# Antibody Fv variants against a viral glutaredoxin

Target, a viral glutaredoxin (residues unprefixed): MIKLFKTENCPACKALLQELTKRNIPYEVVSDLTFAAEHGIRSAPAILTKEGTVLRTSQEIMKFLKAA

Starting Fv (heavy chain H:, light chain L:, each numbered sequentially): VH: QVQLLESGGKLVKPGGSLRLSCAASGFTFSDYSMIWIRQAPGKGLEWISYIAAVNGRTIYADSLMGRFTISRDNAKNSLYLQMNSLRTEDTAVYYCARREIYTEYRGRPSDRETHWGQGTLVTVSS VL: DIVMTQSPLSLPVTPGEPASISCRSSQSLLFGGFKAPLEWYLQKPGQSPQLLIYLVSNRASGVPDRFSGSGSGTDFTLKISRVEAEDAGVYYCMQLWTLRATFGGGTKVEIK

Folding the sequences together gives this model.
């Protein structure tokens, strides 16, 4: 299952959550700093794929959503 | 169920070496970063080492002064601590622990437990 | 390393009364919109430590609701609304702000 990294008060995170739900893509939500540090994530939103790839940019995330 | 079992603790003379093992079961070991923590008799908890799941990055407490090496073998579901140049102050119960990843699925937390082993006693004495 | 300072060091409590334990970090654990990586553990005699609270205020699985955590920045508190005999032991706070975790010195809760 993919992991969505999000923070509080994040409009882009909310939009991504809505899009994942709309597309019936199952996801877990992660919001802790240790996880972010471990994966080199400096901002939200970000997606960790099942393969261990981190998607950070809008372009990477949109490409993932189109392929899903 | 998640289980962590430390082994290899014994009496060792100062200056000696010892390798501790932690056998993991009940979860996908390679997905989790792992930690060693120790507790000297009658003392508090001391974090001593960390190994990342993602890239195998290792981090050590400064108090170890480079004497210990953490490693893992994902194929054997095992975590290790190589301890060299042992000193009497290294006498402690050594715990392995799984670094928890706190997630939510459909608004529900998926894992809200910390898993530590029962510990293995290392005694460093002449 | 981030130093975690607990108070009090020892806390005798009458069953049914509240208890409060303080933990102070040498550096702020605030960073943007992330939840602070601050945990509380209980170590009962002869046992390994068990997680009570994670991310400042979230109770771990199976932890009774009489336990609550609060705080931000450098000041964090664990409260037990009505202490029970089984709550005796040593309580530790821990930070995971950097991957170099550190523990507080512990607070021994004794039941009278």
């Amino acid at each position: 299952m993919i992991k969505l990294f999000k923070t509080e008060n994040c409009p882009a995170c909310k939009a991504l959550l809505q899009e994942l739900t709309k597309r019936n893509i199952p996801y877990e939500v992660v919001s802790d700093l240790t996880f972010a540090a471990e994966h080199g994530i400096r901002s939200a939103p970000a997606i960790l794929t099942k393969e261990g790839t981190v998607l950070r940019t809008s372009q990477e995330i949109m490409k993932f959503l189109k392929a899903a | 169920q998640v289980q962590l079992l430390e082994s290899g603790g014994k009496l060792v003379k100062p200056g000696g070496s010892l390798r501790l093992s932690c056998a993991a079961s009940g979860f996908t070991f390679s997905d989790y970063s792992m930690i060693w923590i120790r507790q000297a008799p009658g003392k508090g908890l001391e974090w001593i080492s960390y190994i990342a799941a993602v890239n195998g990055r290792t981090i050590y407490a400064d108090s170890l002064m480079g004497r210990f090496t953490i490693s893992r073998d994902n194929a054997k579901n095992s975590l290790y601590l190589q301890m060299n140049s042992l000193r009497t102050e290294d006498t402690a119960v050594y715990y392995c622990a799984r670094r928890e990843i706190y997630t939510e699925y459909r608004g529900r937390p998926s894992d809200r437990e910390t898993h530590w082993g029962q510990g293995t006693l290392v005694t460093v004495s002449s | 390393d981030i130093v975690m300072t607990q108070s009090p060091l020892s806390l005798p409590v009458t069953p049914g009364e509240p208890a409060s334990i303080s933990c102070r970090s040498s550096q702020s654990l605030l960073f943007g919109g992330f939840k602070a990586p601050l945990e509380w553990y209980l170590q009962k005699p002869g046992q390994s430590p068990q997680l009570l609270i994670y991310l400042v205020s979230n109770r771990a699985s199976g932890v009774p609701d009489r336990f609550s955590g609060s705080g931000s920045g450098t000041d964090f508190t664990l409260k037990i609304s009505r202490v029970e005999a089984e709550d005796a032991g040593v309580y530790y706070c821990m930070q995971l702000w950097t991957l170099r975790a550190t523990f507080g010195g512990g607070t021994k809760v004794e039941i009278k």

All structures and binding effects described here were computed, not measured.

## H:S33K + H:T103I

H:S33K + H:T103I was predicted to destabilize the complex severely. In the parent sequence, H:Ser33 in CDR-H1 hydrogen-bonded to Glu38, and H:Thr103 in CDR-H3 lay against Glu28 and Val30. Lysine is much longer than serine and isoleucine lacks threonine's hydroxyl, but without a reliable pose neither swap could be singled out.

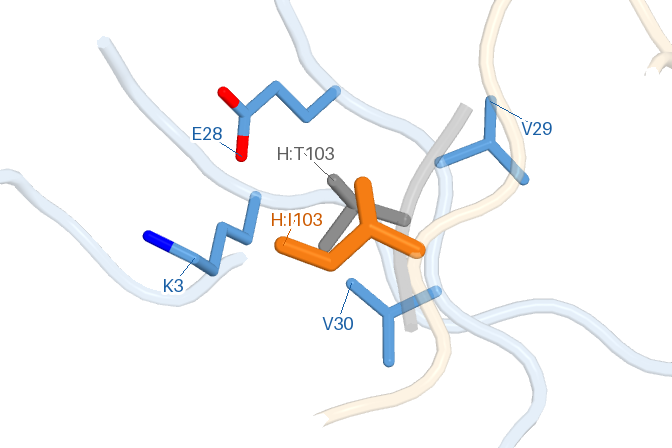
H:T103I near Lys3, Glu28, Val29 and Val30, with the old side chain gray, the new one orange and target residues blue. Each close-up shows one of several predicted models, with close polar atoms joined by dashes; only those that persist from model to model count as bonds in the text.

## H:T103L + H:S110Y + L:K35H

A large destabilization was also predicted for H:T103L + H:S110Y + L:K35H. H:Thr103 again gave way to a hydrophobic residue. H:Ser110 had made no lasting contact, while L:Lys35 in CDR-L1 had only grazed Glu8, Ser31 and Leu33. The candidate could not be placed with confidence, leaving the cause open.

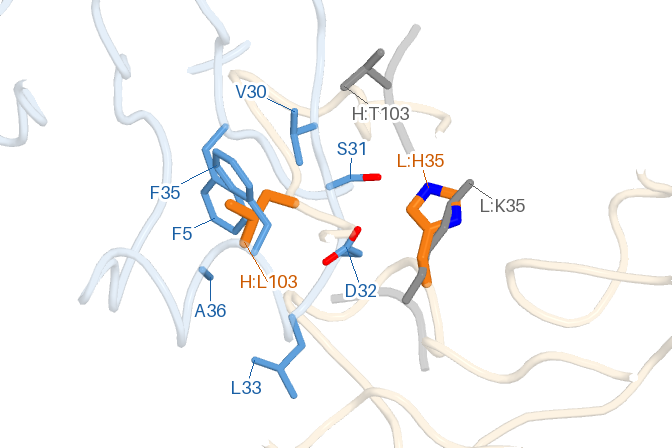
H:T103L and L:K35H laid onto the parent pose, near Val30, Ser31, Asp32 and Leu33.

## H:N55T + H:P109T + L:W97Y

H:N55T + H:P109T + L:W97Y was predicted to destabilize the complex. Of the replaced residues, only L:Trp97 in CDR-L3 had steadily touched the target, at Leu33. Losing a proline can loosen a loop even without direct contact, but the pose was too uncertain to support any explanation.

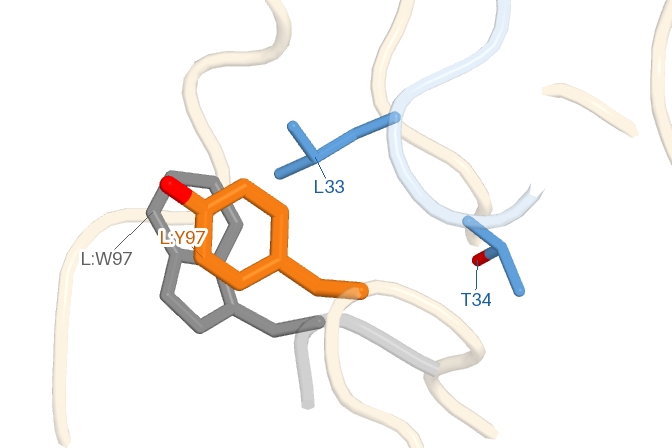
L:W97Y laid onto the parent pose, beside Leu33 and Thr34.

## H:A52V + L:F34L

H:A52V + L:F34L was predicted to stabilize the complex greatly, and became the parent sequence. In CDR-H2, H:Ala52 had scarcely reached Glu38, whereas the larger valine rested against it. In CDR-L1, L:Leu34 kept the phenylalanine's contacts with Thr7 and Leu33, exchanging Ala36 for Phe5 and Ser31.

Elsewhere, H:Tyr50 settled against Glu38, and H:Thr103 reached Lys3 and hydrogen-bonded to Glu28. Thr34 lost its packing with H:Arg99 and its hydrogen bond to the L:Leu96 backbone. A closer fit around Glu38 may have helped, although the swaps were not tested separately.

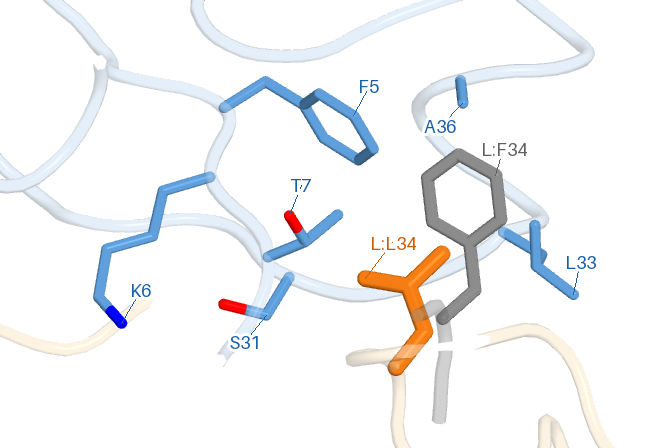
L:F34L among Phe5, Thr7, Ser31, Leu33 and Ala36.

## H:Y105T + L:W97F

With H:Y105T + L:W97F, the complex was predicted to be much less stable. H:Tyr105 in CDR-H3 had covered Met1, but the shorter threonine only brushed Tyr27 and Glu28. L:Phe97 still met Leu33. The L:Leu96 backbone bond to Thr34 returned, while L:Leu55 lost Asp32. Uncovering Met1 was a plausible cost, though not an isolated one.

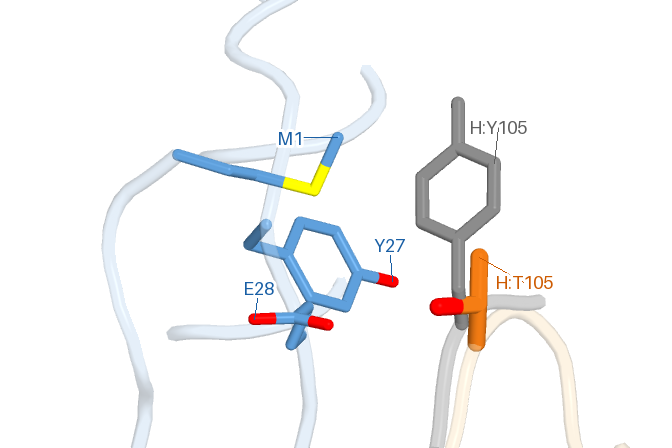
H:Y105T near Met1, Tyr27 and Glu28.

## L:T98L

L:T98L was predicted to stabilize the complex and was carried forward. L:Thr98 in CDR-L3 had no persistent partner, whereas leucine reached Leu33 on the target's helix. The gain probably came from burying these hydrophobic side chains against each other.

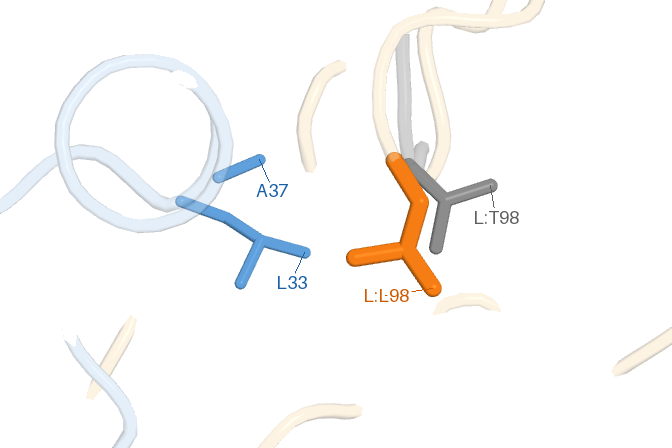
L:T98L beside Leu33 and Ala37.

## L:L99R

The neighboring swap, L:L99R, was predicted to destabilize the complex sharply. L:Leu99 had fitted against Thr34, Ala37 and Glu38, and arginine retained only the Glu38 contact. On the other chain, H:Arg99 gained a salt bridge to Asp32 and packing with Thr34, without making up the loss. Despite the nearby acid, this site appeared to favor a nonpolar shape over a complementary charge.

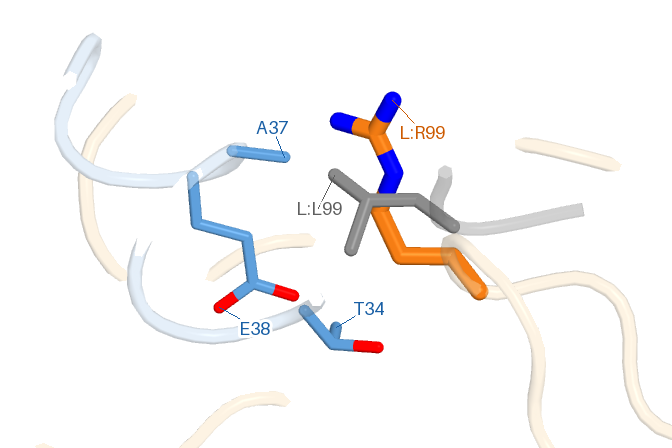
L:L99R facing Thr34, Ala37 and Glu38.

## H:R57G + H:I101G + H:Y102D

Prediction indicated a large destabilization for H:R57G + H:I101G + H:Y102D. H:Ile101 had leaned on Phe35, while H:Arg57 had been marginally in touch with Ala37, and H:Tyr102 with Val29, Val30 and Asp32. Glycine removes packing surface and loosens loops, and aspartate could repel Asp32. No dependable pose emerged to distinguish these possibilities.

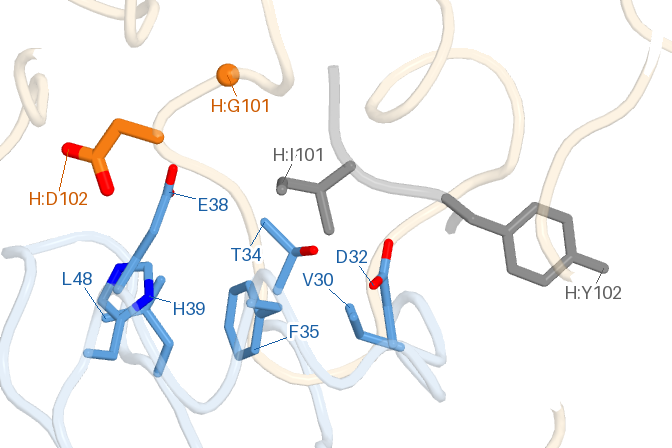
H:I101G and H:Y102D laid onto the parent pose, near Val30, Asp32, Phe35 and Glu38.

## H:S33F + H:I101V + H:Y105R

H:S33F + H:I101V + H:Y105R was likewise predicted to destabilize the complex heavily. The replaced residues had engaged Glu38, Phe35 and Met1, respectively. Phenylalanine cannot supply serine's side-chain hydrogen bond, valine is shorter than isoleucine, and arginine replaces a ring with a flexible cation. With the pose unresolved, their individual effects remained unknown.

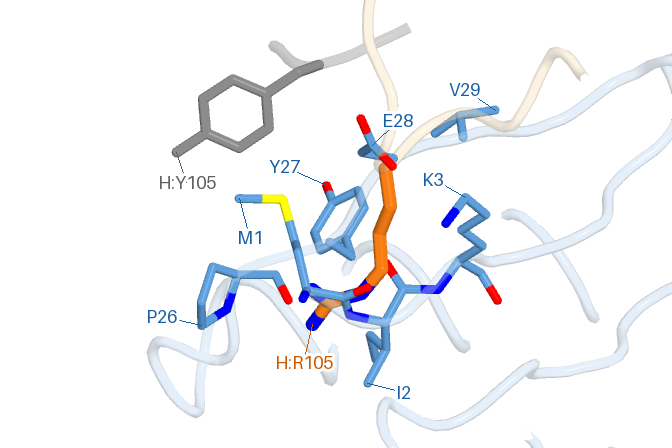
H:Y105R laid onto the parent pose, near Met1, Tyr27 and Glu28.

## H:T103R + L:G33Q

For H:T103R + L:G33Q, the predicted destabilization was large. H:Thr103 had nestled against Lys3, Glu28 and Val30, but arginine touched only Glu28. In CDR-L1, a backbone-to-backbone hydrogen bond between L:Gly33 and Glu8 gave way to glutamine contacts with Glu8 and Asn9, including a hydrogen bond to Asn9. Arginine may have been too long for the strand surface and unwelcome near Lys3, though the glutamine could also have contributed.

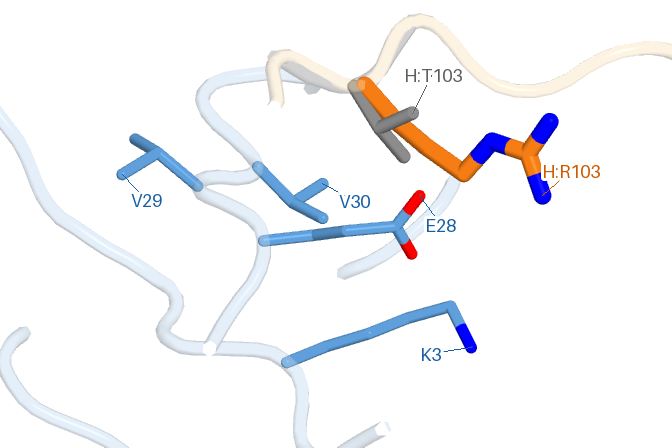
H:T103R near Lys3, Glu28, Val29 and Val30.

## H:I101M

On its own, H:I101M was predicted to destabilize the complex. Isoleucine had packed against Phe35, whereas methionine lay against Lys3 instead. Both are hydrophobic, so the result suggested that shape mattered: the flexible, unbranched chain did not hold the aromatic contact.

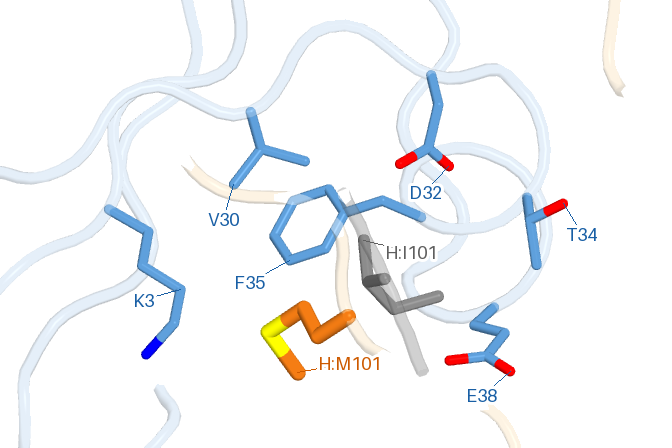
H:I101M near Lys3, Val30 and Phe35.

## L:F31L + L:L34F + L:W97Y

L:F31L + L:L34F + L:W97Y was predicted to stabilize the complex, and became the parent sequence. L:Leu31 kept Leu33 and added Arg42. The restored L:Phe34 retained Phe5, Thr7, Ser31 and Leu33 while extending to Asp32, Ala36, Ile41, Arg42 and Ser43. L:Tyr97 preserved the Leu33 contact.

L:Lys35 now lay against Ser31 with a backbone-to-backbone hydrogen bond, and the L:Leu96 backbone again bonded to Thr34. In exchange, H:Thr103 lost Val30, L:Gly33 lost its Glu8 bond, and L:Leu98 left Leu33. The phenylalanine reached further than in the starting design, perhaps because the smaller L:Leu31 made room. L:W97Y had earlier belonged to an unfavorable candidate, showing why a combined result cannot be assigned to each swap.

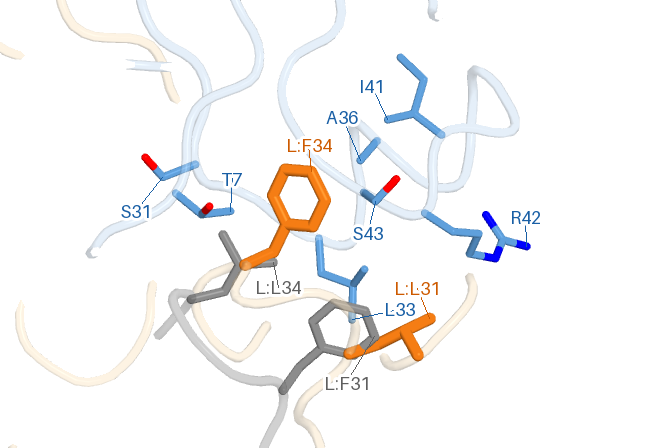
L:L34F and L:F31L near Thr7, Ser31, Leu33, Ala36, Ile41, Arg42 and Ser43.

## H:V54A + H:E104Q + L:L96I

H:V54A + H:E104Q + L:L96I left predicted stability essentially unchanged, and was not adopted. H:Gln104 kept the backbone-to-backbone hydrogen bond with Val29, which needs no particular side chain. H:Ala54 mostly withdrew from His39, and L:Ile96 gave up leucine's backbone bond and close packing with Thr34. The contacts did not explain why these losses were tolerated.

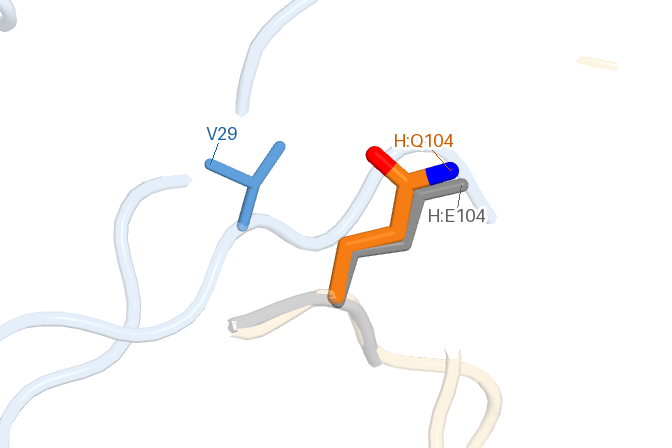
H:E104Q beside Val29.

## H:Y102E

H:Y102E was predicted to destabilize the complex. Tyrosine and glutamate both lay against Asp32, but the swap brought like charges together, a likely penalty. The L:Leu96 backbone bond to Thr34 also disappeared. New contacts of H:Tyr105 with Glu28 and L:Leu98 with Arg42 did not compensate.

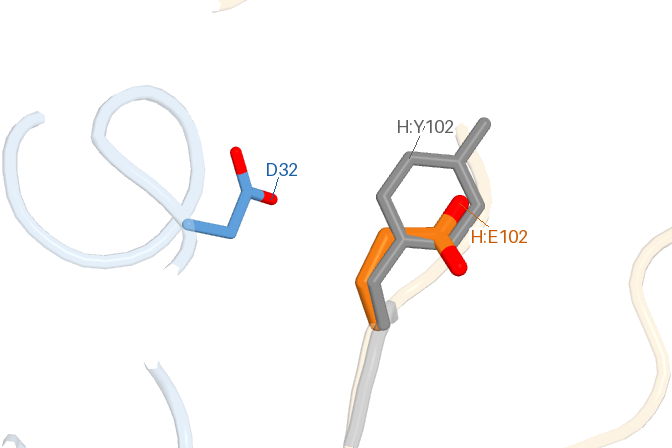
H:Y102E beside Asp32.

## L:G32Y

No appreciable change in stability was predicted for L:G32Y, so the parent sequence stood. L:Gly32 in CDR-L1 had skimmed Thr7, Arg42 and Ser43, and tyrosine rested against Arg42. The site evidently had room for a ring, but the added contact brought no net benefit.

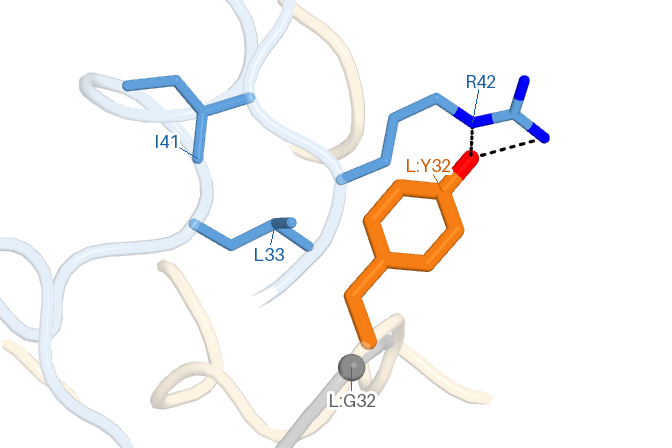
L:G32Y near Leu33, Ile41 and Arg42.

## H:I101V + L:L55Y + L:L98I

The combination H:I101V + L:L55Y + L:L98I was predicted to destabilize the complex. H:Val101 kept Phe35 and added Asp32, and L:Tyr55 in CDR-L2 kept leucine's Asp32 contact. L:Leu98 had only grazed Ala37 and Arg42, whereas isoleucine met Leu33 and formed a backbone hydrogen bond to Thr34. H:Arg99 also gained a salt bridge to Asp32.

However, H:Val54 lost His39, H:Thr103 lost Lys3, and L:Pro37 lost Leu33. These scattered losses may have outweighed the gains, but implicated no single swap.

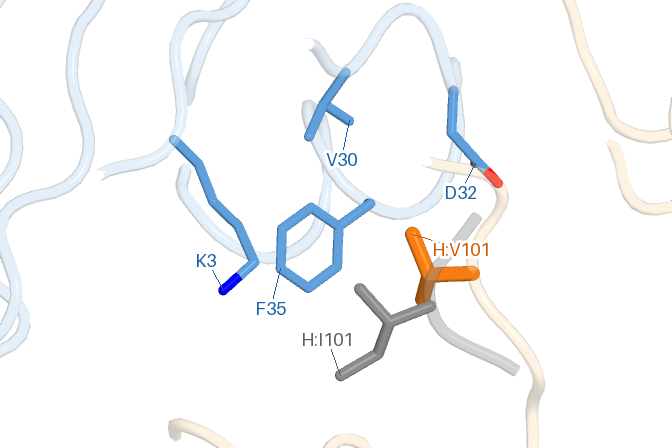
H:I101V near Lys3, Val30, Asp32 and Phe35.

## L:G33T + L:Y97N

A steep fall in stability was predicted for L:G33T + L:Y97N. L:Thr33 remained peripheral, brushing Thr7 as glycine had, along with Glu8. The small, polar L:Asn97 largely lost tyrosine's contact with Leu33, and L:Phe34 lost Asp32 and Ile41. Exposing Leu33 and constraining CDR-L1 with a branched residue could both have contributed.

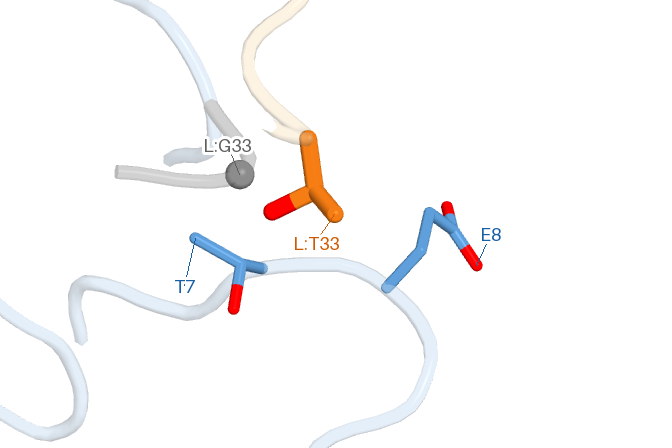
L:G33T near Thr7 and Glu8.

## The resulting design

The best design carried H:A52V + L:F31L + L:W97Y + L:T98L, with L:Phe34 back to its starting identity. It was predicted to form a much more stable complex than the starting Fv, with a confidently modelled interface.

Its sequences: VH: QVQLLESGGKLVKPGGSLRLSCAASGFTFSDYSMIWIRQAPGKGLEWISYIVAVNGRTIYADSLMGRFTISRDNAKNSLYLQMNSLRTEDTAVYYCARREIYTEYRGRPSDRETHWGQGTLVTVSS VL: DIVMTQSPLSLPVTPGEPASISCRSSQSLLLGGFKAPLEWYLQKPGQSPQLLIYLVSNRASGVPDRFSGSGSGTDFTLKISRVEAEDAGVYYCMQLYLLRATFGGGTKVEIK

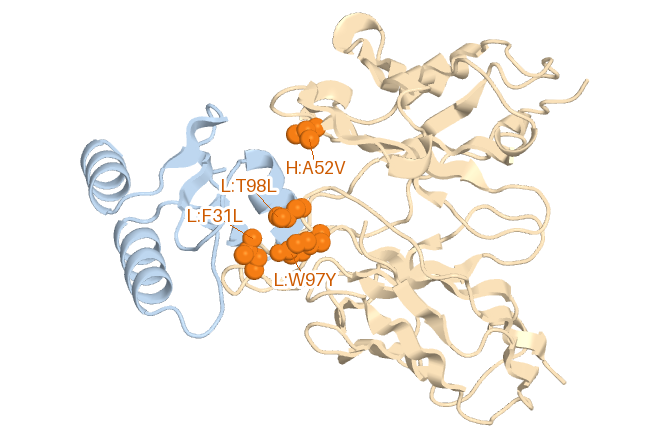
The whole final complex, with the target pale blue, the binder pale orange and side chains that differ from the start shown as orange spheres.

## What this target wants from a binder

The predictions favored nonpolar and aromatic cover for the helix from Leu33 to His39. L:Leu31, L:Phe34, L:Pro37 and L:Tyr97 surrounded Leu33, with the phenylalanine also reaching the Ile41 to Ser43 loop. Leucine suited L:99, against Thr34, Ala37 and Glu38, and isoleucine suited H:101, against Phe35. Leucine at L:98 helped when introduced, although its Leu33 contact did not persist.

Around Glu38, the favored arrangement combined hydroxyl donors at H:Ser33 and H:Tyr50 with compact packing by H:Val52. Along the target's strands, it kept a small hydroxyl-bearing H:Thr103 at Glu28, the H:104 backbone paired with Val29, and aromatic H:Tyr105 over Met1. Tyrosine at H:102 suited Asp32.

Single swaps argued against arginine at L:99, methionine at H:101 and an acid at H:102. Combined swaps argued, less certainly, against enlarging H:Ser33 or H:Thr103, replacing L:Gly33, or removing the rings at H:105 and L:97. Overall, the predictions favored closely fitting side chains over long, charged ones placed near the target's acids.